**Notebook: a nanobody against a RusA family endodeoxyribonuclease**

The target is a RusA family crossover junction endodeoxyribonuclease from Erysipelotrichaceae.

Target sequence: MIPPTTTAQQKKVNFKTKTIYTNSSAVDARNKYRAHLAAHVPNKPIDGPITLSIIWGFPAGKHKNGEPCTNKPDLDNANKMLQDVMQELGFFKDDKNIVQLNLCKIWTWHPGVMIEIKKVGEE

Starting nanobody: EVQLVESGGGLVQPGGSLRLSCAASGRTSSIFAMAWFRQAPGQEREFVAGIIWDAGYTLYADSVRGRFTNSRDNSKNTLYLQMNSLRAEDTAVYYCAASTSGIVLFNTGTSNFDYWGQGTLVTVSS

This is the structural model for those sequences.
């Protein structure tokens, strides 16, 4: 899958109605993550301390395969969206239990997302 | 469908080297990621090394970083694991795995890798 480039919910204001609404591209990006992650959700959320490692692979175009990606989205924003979806789906019980977070984004000829969730220190 | 066949295991002394091979056949153009896992007797299967197939971008378990190297031969659809500075604790059956999903998760004992080889035994012993 090509990872979404849309970041965390971008709120906008309709000045005629004075209402706040979520950007539809952010909703689409969250739905894309849900669709690809749904089959991998464990039977029970992982409880206790975890290490979470994520690598985003964006389409390289002219860039070298495996080269660090310096285009949008920012890693922290991309992680917030993906991490929120993972918690919503039930991969882990509470994001406060993430005791180590490793994030990377690269250019690749085969776009996708690599995720590692590892429970810490239990036997 | 993808078929994976490992080879290159054997008996080696501590400090020695081995090169494992994983030959992929079938619908190899659908492979997104491949990985090496290993399982010692009485232990859970553990992640060793992963690769984004086309990018050559690699991820290593901390226990093997700097000693093991993934590589790929495009002409043979073959993944290699070069294992250097081998230690007794590296003794295990080594498995090759492949994923065709656009998202792949690495978890000890669980995985979204759909295809697995039969394993090849590596014994590191004086």
């Amino acid at each position: 899958m090509i990872p979404p480039t849309t970041t965390a919910q971008q709120k906008k204001v309709n000045f005629k109605t004075k209402t706040i609404y979520t950007n539809s591209s952010a909703v689409d990006a969250r739905n894309k993550y849900r669709a690809h992650l749904a089959a991998h959700v464990p039977n029970k959320p992982i409880d206790g301390p975890i290490t979470l490692s994520i690598i985003w692979g964006f389409p390289a175009g002219k860039h070298k395969n495996g080269e660090p990606c310096t285009n949008k989205p920012d890693l922290d924003n991309a992680n917030k969206m993906l991490q929120d979806v993972m918690q919503e789906l039930g991969f882990f019980k509470d994001d406060k239990n993430i005791v180590q977070l490793n994030l990377c984004k690269i250019w690749t000829w085969h776009p996708g997302v690599m995720i590692e969730i590892k429970k810490v220190g239990e036997e | 469908e993808v078929q994976l066949v490992e080879s290159g295991g054997g008996l080696v002394q501590p400090g020695g080297s081995l090169r494992l091979s994983c030959a992929a056949s079938g619908r190899t153009s659908s492979i997104f990621a491949m990985a090496w896992f290993r399982q010692a007797p009485g232990q859970e299967r553990e992640f060793v090394a992963g690769i984004i197939w086309d990018a050559g971008y690699t991820l290593y378990a901390d226990s093997v970083r700097g000693r093991f190297t993934n590589s790929r031969d495009n002409s043979k659809n073959t993944l290699y694991l070069q294992m250097n500075s081998l230690r007794a604790e590296d003794t295990a059956v080594y498995y090759c795995a492949a994923s065709t999903s656009g998202i792949v998760l690495f978890n000890t004992g669980t995985s979204n890798f759909d295809y697995w080889g039969q394993g090849t035994l590596v014994t590191v012993s004086s």

The structures here are computed models, and each binding outcome is an estimate drawn from the predicted interface; none of it has been measured.

1. The first mutation is A55D, made on the starting design, which serves as the running best. A55, counted sequentially along the chain, sits in CDR2, where its small side chain only grazes target N65, G66 and T108. The mutation is predicted to be strongly damaging, and the running best stays. The model gives no reliable placement for D55, so its new contacts cannot be read. A likely reason is that a larger, charged side chain is hard to fit where alanine sits.

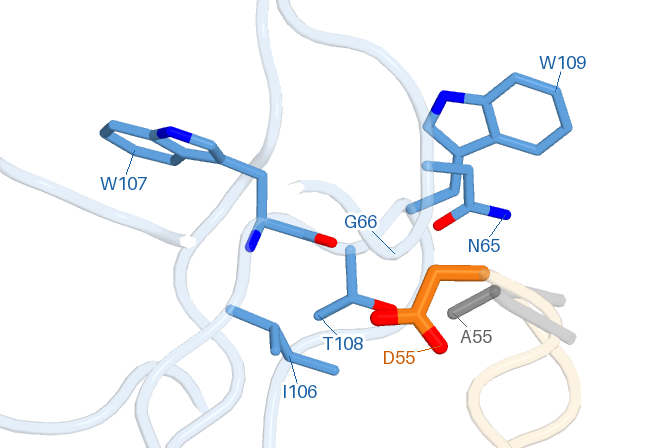
A55D laid onto the earlier design's pose, with the old side chain gray, the new one orange and target N65, G66, I106, W107, T108 and W109 blue. The close-ups each come from a single predicted structure, whose polar contacts are dashed; the text goes by what most predictions agree on, which may be fewer bonds.

2. This mutant carries two mutations, Y57I in CDR2 and L105F in CDR3. In the running best, Y57 lies against target I55 and I106, while L105 contacts target H40, F91 and I115. Predicted binding is reduced, and the pair is not carried forward. Neither new side chain is placed with confidence. Y57I removes an aromatic ring and L105F adds one, so either change could upset the fit, and this mutant cannot say which does.

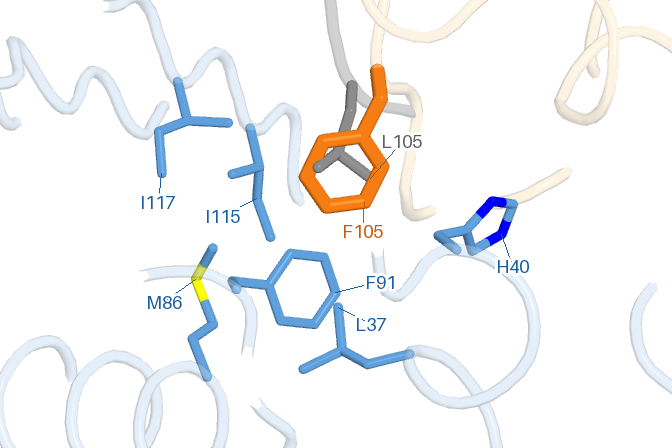
L105F beside target L37, H40, M86, F91, I115 and I117.

3. D54E lengthens an acidic side chain in CDR2 and keeps its charge. D54 contacts target W109 and H110, and its backbone hydrogen-bonds to target N65. The mutation is predicted to be damaging, so D54 stays. No trustworthy position emerges for E54. Since the charge is the same, the extra length is the likelier problem.

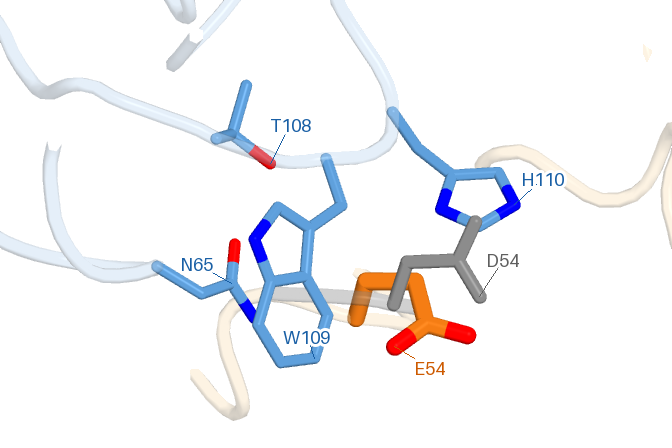
D54E beside target N65, T108, W109 and H110.

4. L105I exchanges one aliphatic side chain in CDR3 for another of the same size but different branching. L105 touches target H40, F91 and I115. The mutation is predicted to be advantageous, and this mutant becomes the running best. I105 keeps F91 and I115 and exchanges H40 for target L37. Elsewhere, D54 now touches N65 and its side chain hydrogen-bonds to the backbone of W109, while binder F32 loses H110. Isoleucine's shape may simply suit this greasy patch better.

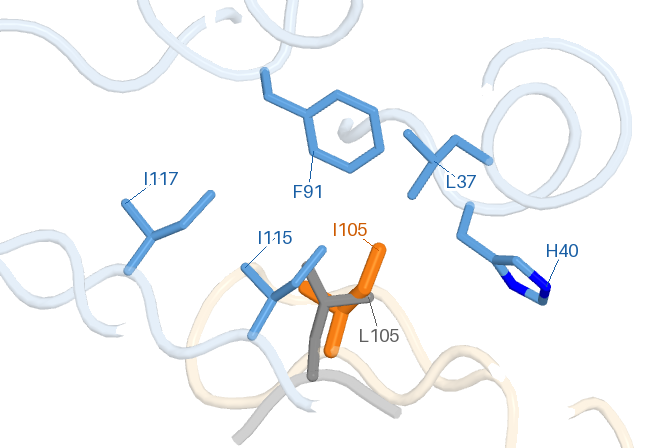
L105I beside target L37, H40, F91, I115 and I117.

5. N112H puts an aromatic, still polar side chain near the end of CDR3, where N112 rests against target H40. Predicted binding is unchanged, and the running best keeps N112. H112 rests against H40 as well, and binder I105 picks up a contact with target I117. The preserved H40 contact is consistent with the even result.

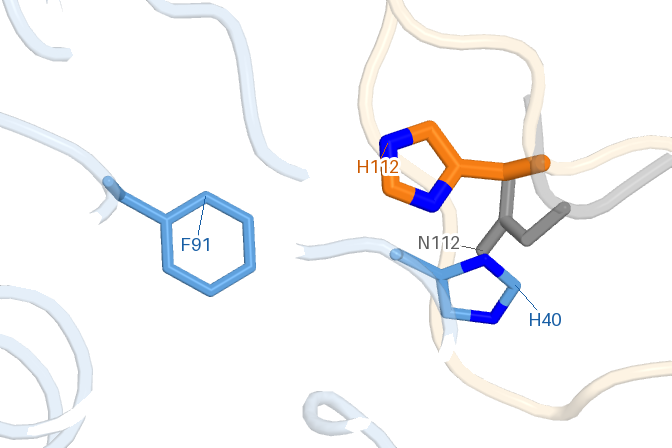
N112H beside target H40 and F91.

6. I31N replaces a hydrophobic CDR1 side chain with a polar one. I31 sits at the rim of the interface, with only a light touch on target H110. Predicted binding is reduced, so I31 is retained. N31 has no dependable modelled pose. The loss of hydrophobic character is a plausible cause, although so slight a contact does not fully explain the result.

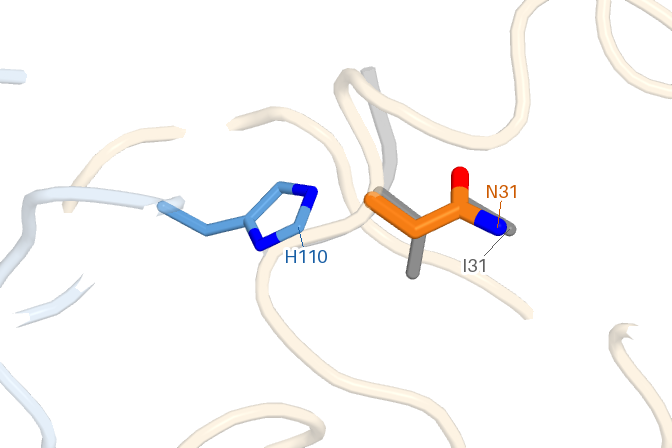
I31N beside target H110.

7. S111T adds a methyl group to a small polar residue in CDR3. The backbone of S111 hydrogen-bonds to target H40. The mutation is predicted to be tolerated, with no gain, and the running best is unaltered. T111 shows no lasting contact with the target. The hydrogen bond seen at S111 therefore seems to contribute little to the prediction.

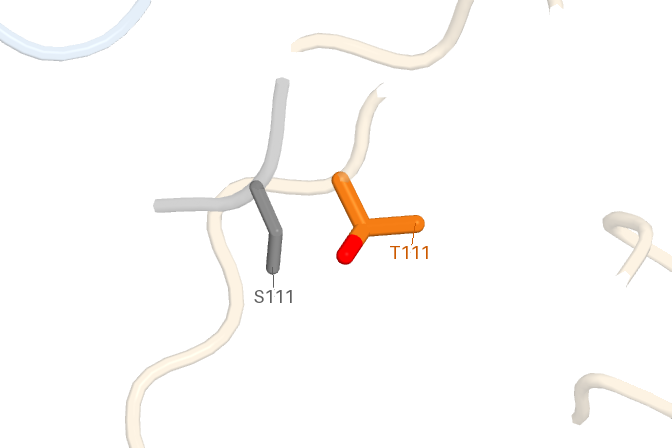
S111T, with no target residue close enough to be drawn.

8. Y57N trades a large aromatic side chain in CDR2 for a small polar one. In the running best, Y57 leans on target I55. Predicted binding is unchanged, and Y57 remains in place. N57 has only light contacts with target I55, C104, I106 and M114. Asparagine offers less hydrophobic surface, so the contacts alone do not explain why nothing is lost.

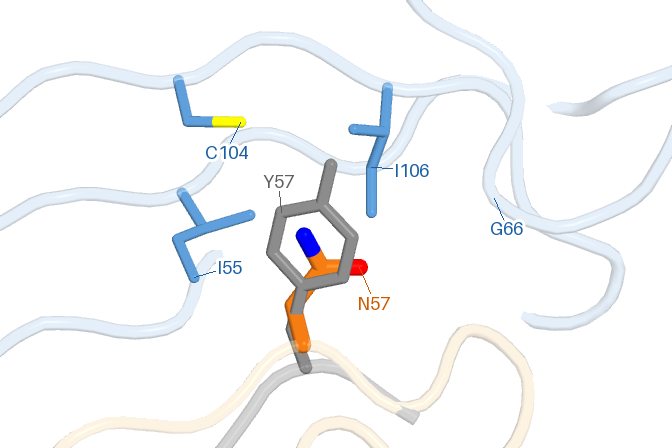
Y57N beside target I55, G66, C104 and I106.

9. Two aromatic residues change together: F32W in CDR1 and F106Y in CDR3. F32 lies against target P111, G112 and V113. F106 covers target M114 and pairs with I115 through a backbone hydrogen bond. Predicted binding is strongly reduced, and both phenylalanines stay. Neither W32 nor Y106 is confidently placed. Tryptophan is bulkier and tyrosine adds a polar hydroxyl; either might be at fault, and the two effects cannot be separated here.

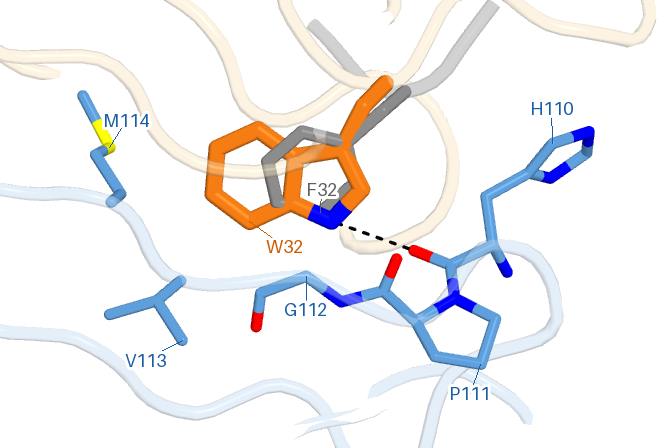
F32W beside target H110, P111, G112, V113 and M114.

10. N112G strips the side chain from N112, which rests against target H40. The mutation is predicted to be neutral, and N112 is kept. G112 hardly reaches H40, yet the neighbors shift: the backbone of binder I103 hydrogen-bonds to H40, I103 also meets target I115, and I105 exchanges target L37 for H40. These new contacts may make up for the missing side chain.

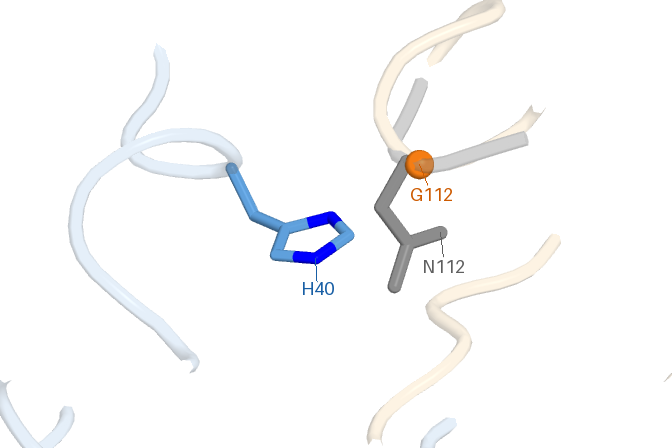
N112G beside target H40.

11. F32R places a long, positively charged side chain in CDR1, where F32 contacts target P111, G112 and V113. The mutation is predicted to be strongly damaging, and F32 holds its place. The modelled position of R32 is too uncertain to interpret. A charged group is probably a poor substitute for an aromatic ring against hydrophobic P111 and V113.

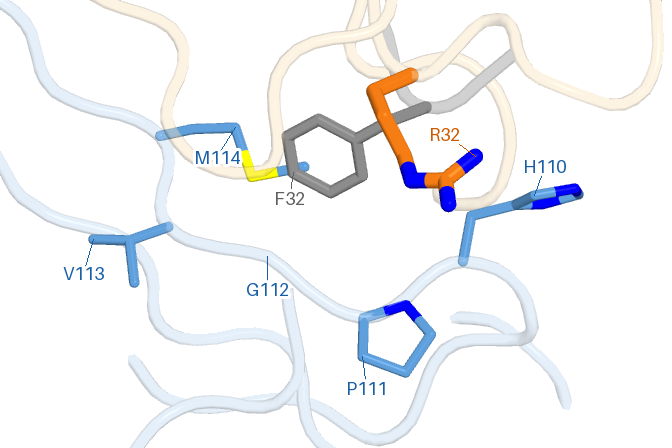
F32R beside target H110, P111, G112, V113 and M114.

12. Neighboring CDR3 residues change together: F106L and N107R. F106 covers target M114 and shares a backbone hydrogen bond with I115, while N107 hydrogen-bonds to target E116. Predicted binding is strongly improved, and the double mutant is the new running best. L106 now touches M114, I115 and E116, with backbone hydrogen bonds to I115 and I117. R107 only skims target P42, I46 and I117. Binder L59 gains I55 and V104 gains M114, while I105 loses L37. The more compact leucine may settle better on this strand, but the credit belongs to the pair.

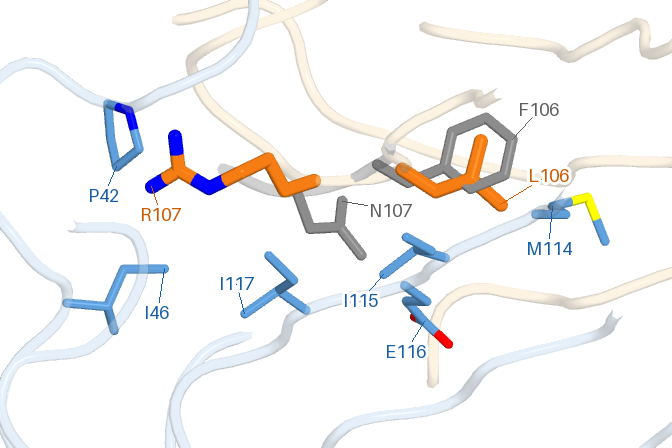
F106L and N107R beside target P42, I46, M114, I115, E116 and I117.

13. V104F enlarges a side chain in the middle of CDR3. V104 meets target M114, and its backbone hydrogen-bonds with V113 and I115. Predicted binding is strongly reduced, so valine stays. F104 cannot be positioned reliably. The likely reason is bulk: phenylalanine needs more room than valine occupies.

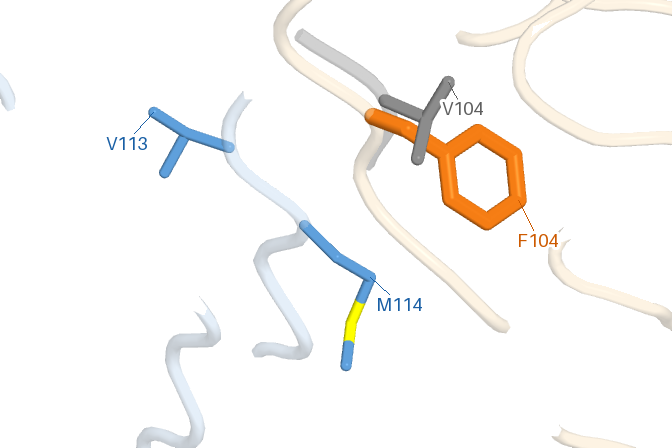
V104F beside target V113 and M114.

14. G109P replaces the most flexible residue in CDR3 with the most rigid. G109 has no lasting target contact. The mutation is predicted to be advantageous, and the mutant becomes the running best. P109 itself only brushes target P42. Meanwhile, R107 gains contact and a salt bridge with target E116, and I103 gains I115. There are losses too: D62 no longer touches K118, and both I105 and L106 give up I115. A stiffer loop might help hold R107 near E116.

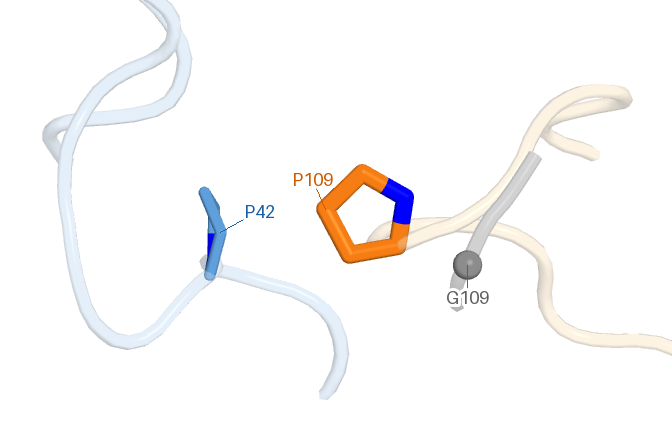
G109P beside target P42.

15. This mutant joins F32L in CDR1 to R107T in CDR3. F32 contacts target H110, P111, G112 and V113. R107 touches target E116 and K118 and forms salt bridges with E116 and E122. Predicted binding is strongly reduced, and both original residues stay. Neither replacement has a confident pose. Leucine lacks the aromatic ring and threonine lacks the positive charge, so both losses are plausible causes, but their shares are unknown.

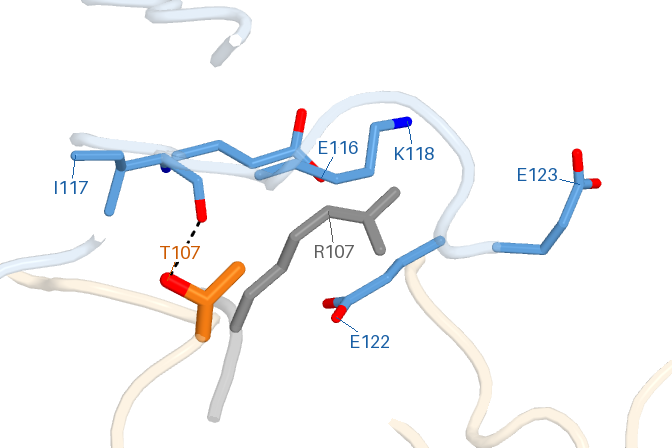
R107T beside target E116, I117, K118, E122 and E123.

16. V104L is a gentler enlargement at a position that touches target M114 and hydrogen-bonds through its backbone with V113 and I115. The mutation is predicted to be strongly damaging, and V104 remains. L104 keeps both backbone partners but loses M114. Binder Y57 also loses C104 and I106, although I105 gains L37. Even leucine's modest extra size may be too much here.

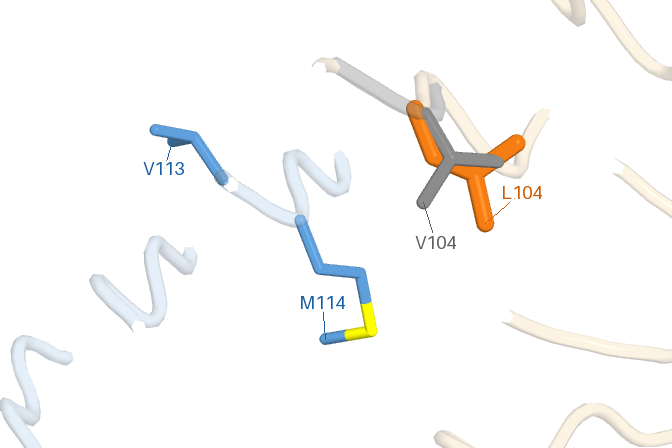
V104L beside target V113 and M114.

17. I31M in CDR1 and I103L in CDR3 are both hydrophobic exchanges. I31 lightly touches target H110, whereas I103 is surrounded by target M1, Y33, H36, L37, V113 and I115. Predicted binding is unchanged, and the running best is kept. M31 still grazes H110, and L103 keeps all its partners except Y33. F32 loses H110 and N112 loses a hydrogen bond to H40. Preserved hydrophobic character probably accounts for the tolerance of the pair.

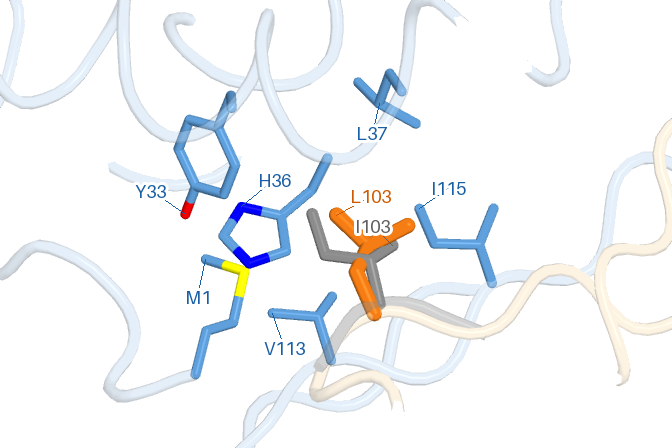
I103L beside target M1, Y33, H36, L37, V113 and I115.

The overall best is the G109P mutant, which carries L105I, F106L, N107R and G109P. Its predicted binding is strongly improved over the starting nanobody.

Final nanobody: EVQLVESGGGLVQPGGSLRLSCAASGRTSSIFAMAWFRQAPGQEREFVAGIIWDAGYTLYADSVRGRFTNSRDNSKNTLYLQMNSLRAEDTAVYYCAASTSGIVILRTPTSNFDYWGQGTLVTVSS

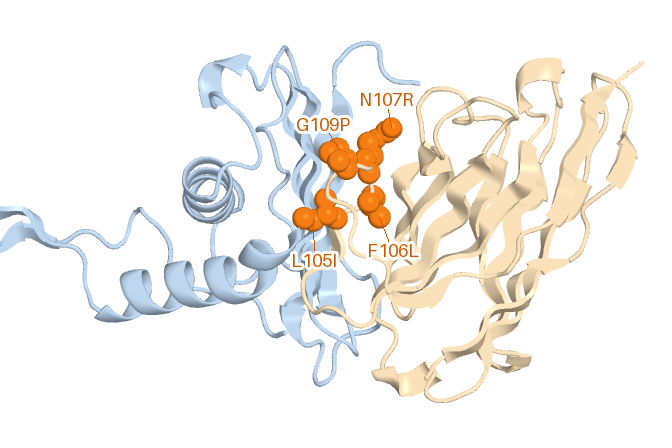
The whole final complex, with the target pale blue, the binder pale orange and the side chains that differ from the start shown as orange spheres.

What this target wants from a binder, as far as the predictions show, is a CDR3 that pairs with its V113 to I117 strand and carries fitted hydrophobic side chains. They favor valine at 104, since both larger replacements are strongly damaging. They favor isoleucine at 105, near target F91. Position 103 needs an aliphatic residue among M1, H36, L37 and V113; leucine is tolerated there, though tested only alongside I31M.

Leucine at 106 and arginine at 107 are favored as a pair. Arginine's positive charge suits target E116 and E122, but its separate value is unproven. Proline at 109 is favored despite touching little itself.

In CDR1, the predictions favor phenylalanine at 32, against target H110 to V113. Arginine alone is strongly damaging there, while tryptophan and leucine failed only in company. At 31, a hydrophobic residue looks safer than asparagine. In CDR2, they favor aspartate at 54, near N65, W109 and H110, and small alanine at 55.

Positions 111 and 112 tolerate the changes tried, and 57 accepts asparagine. The main things to avoid are added bulk at 104, a longer acid at 54, an acid at 55 and a charge at 32.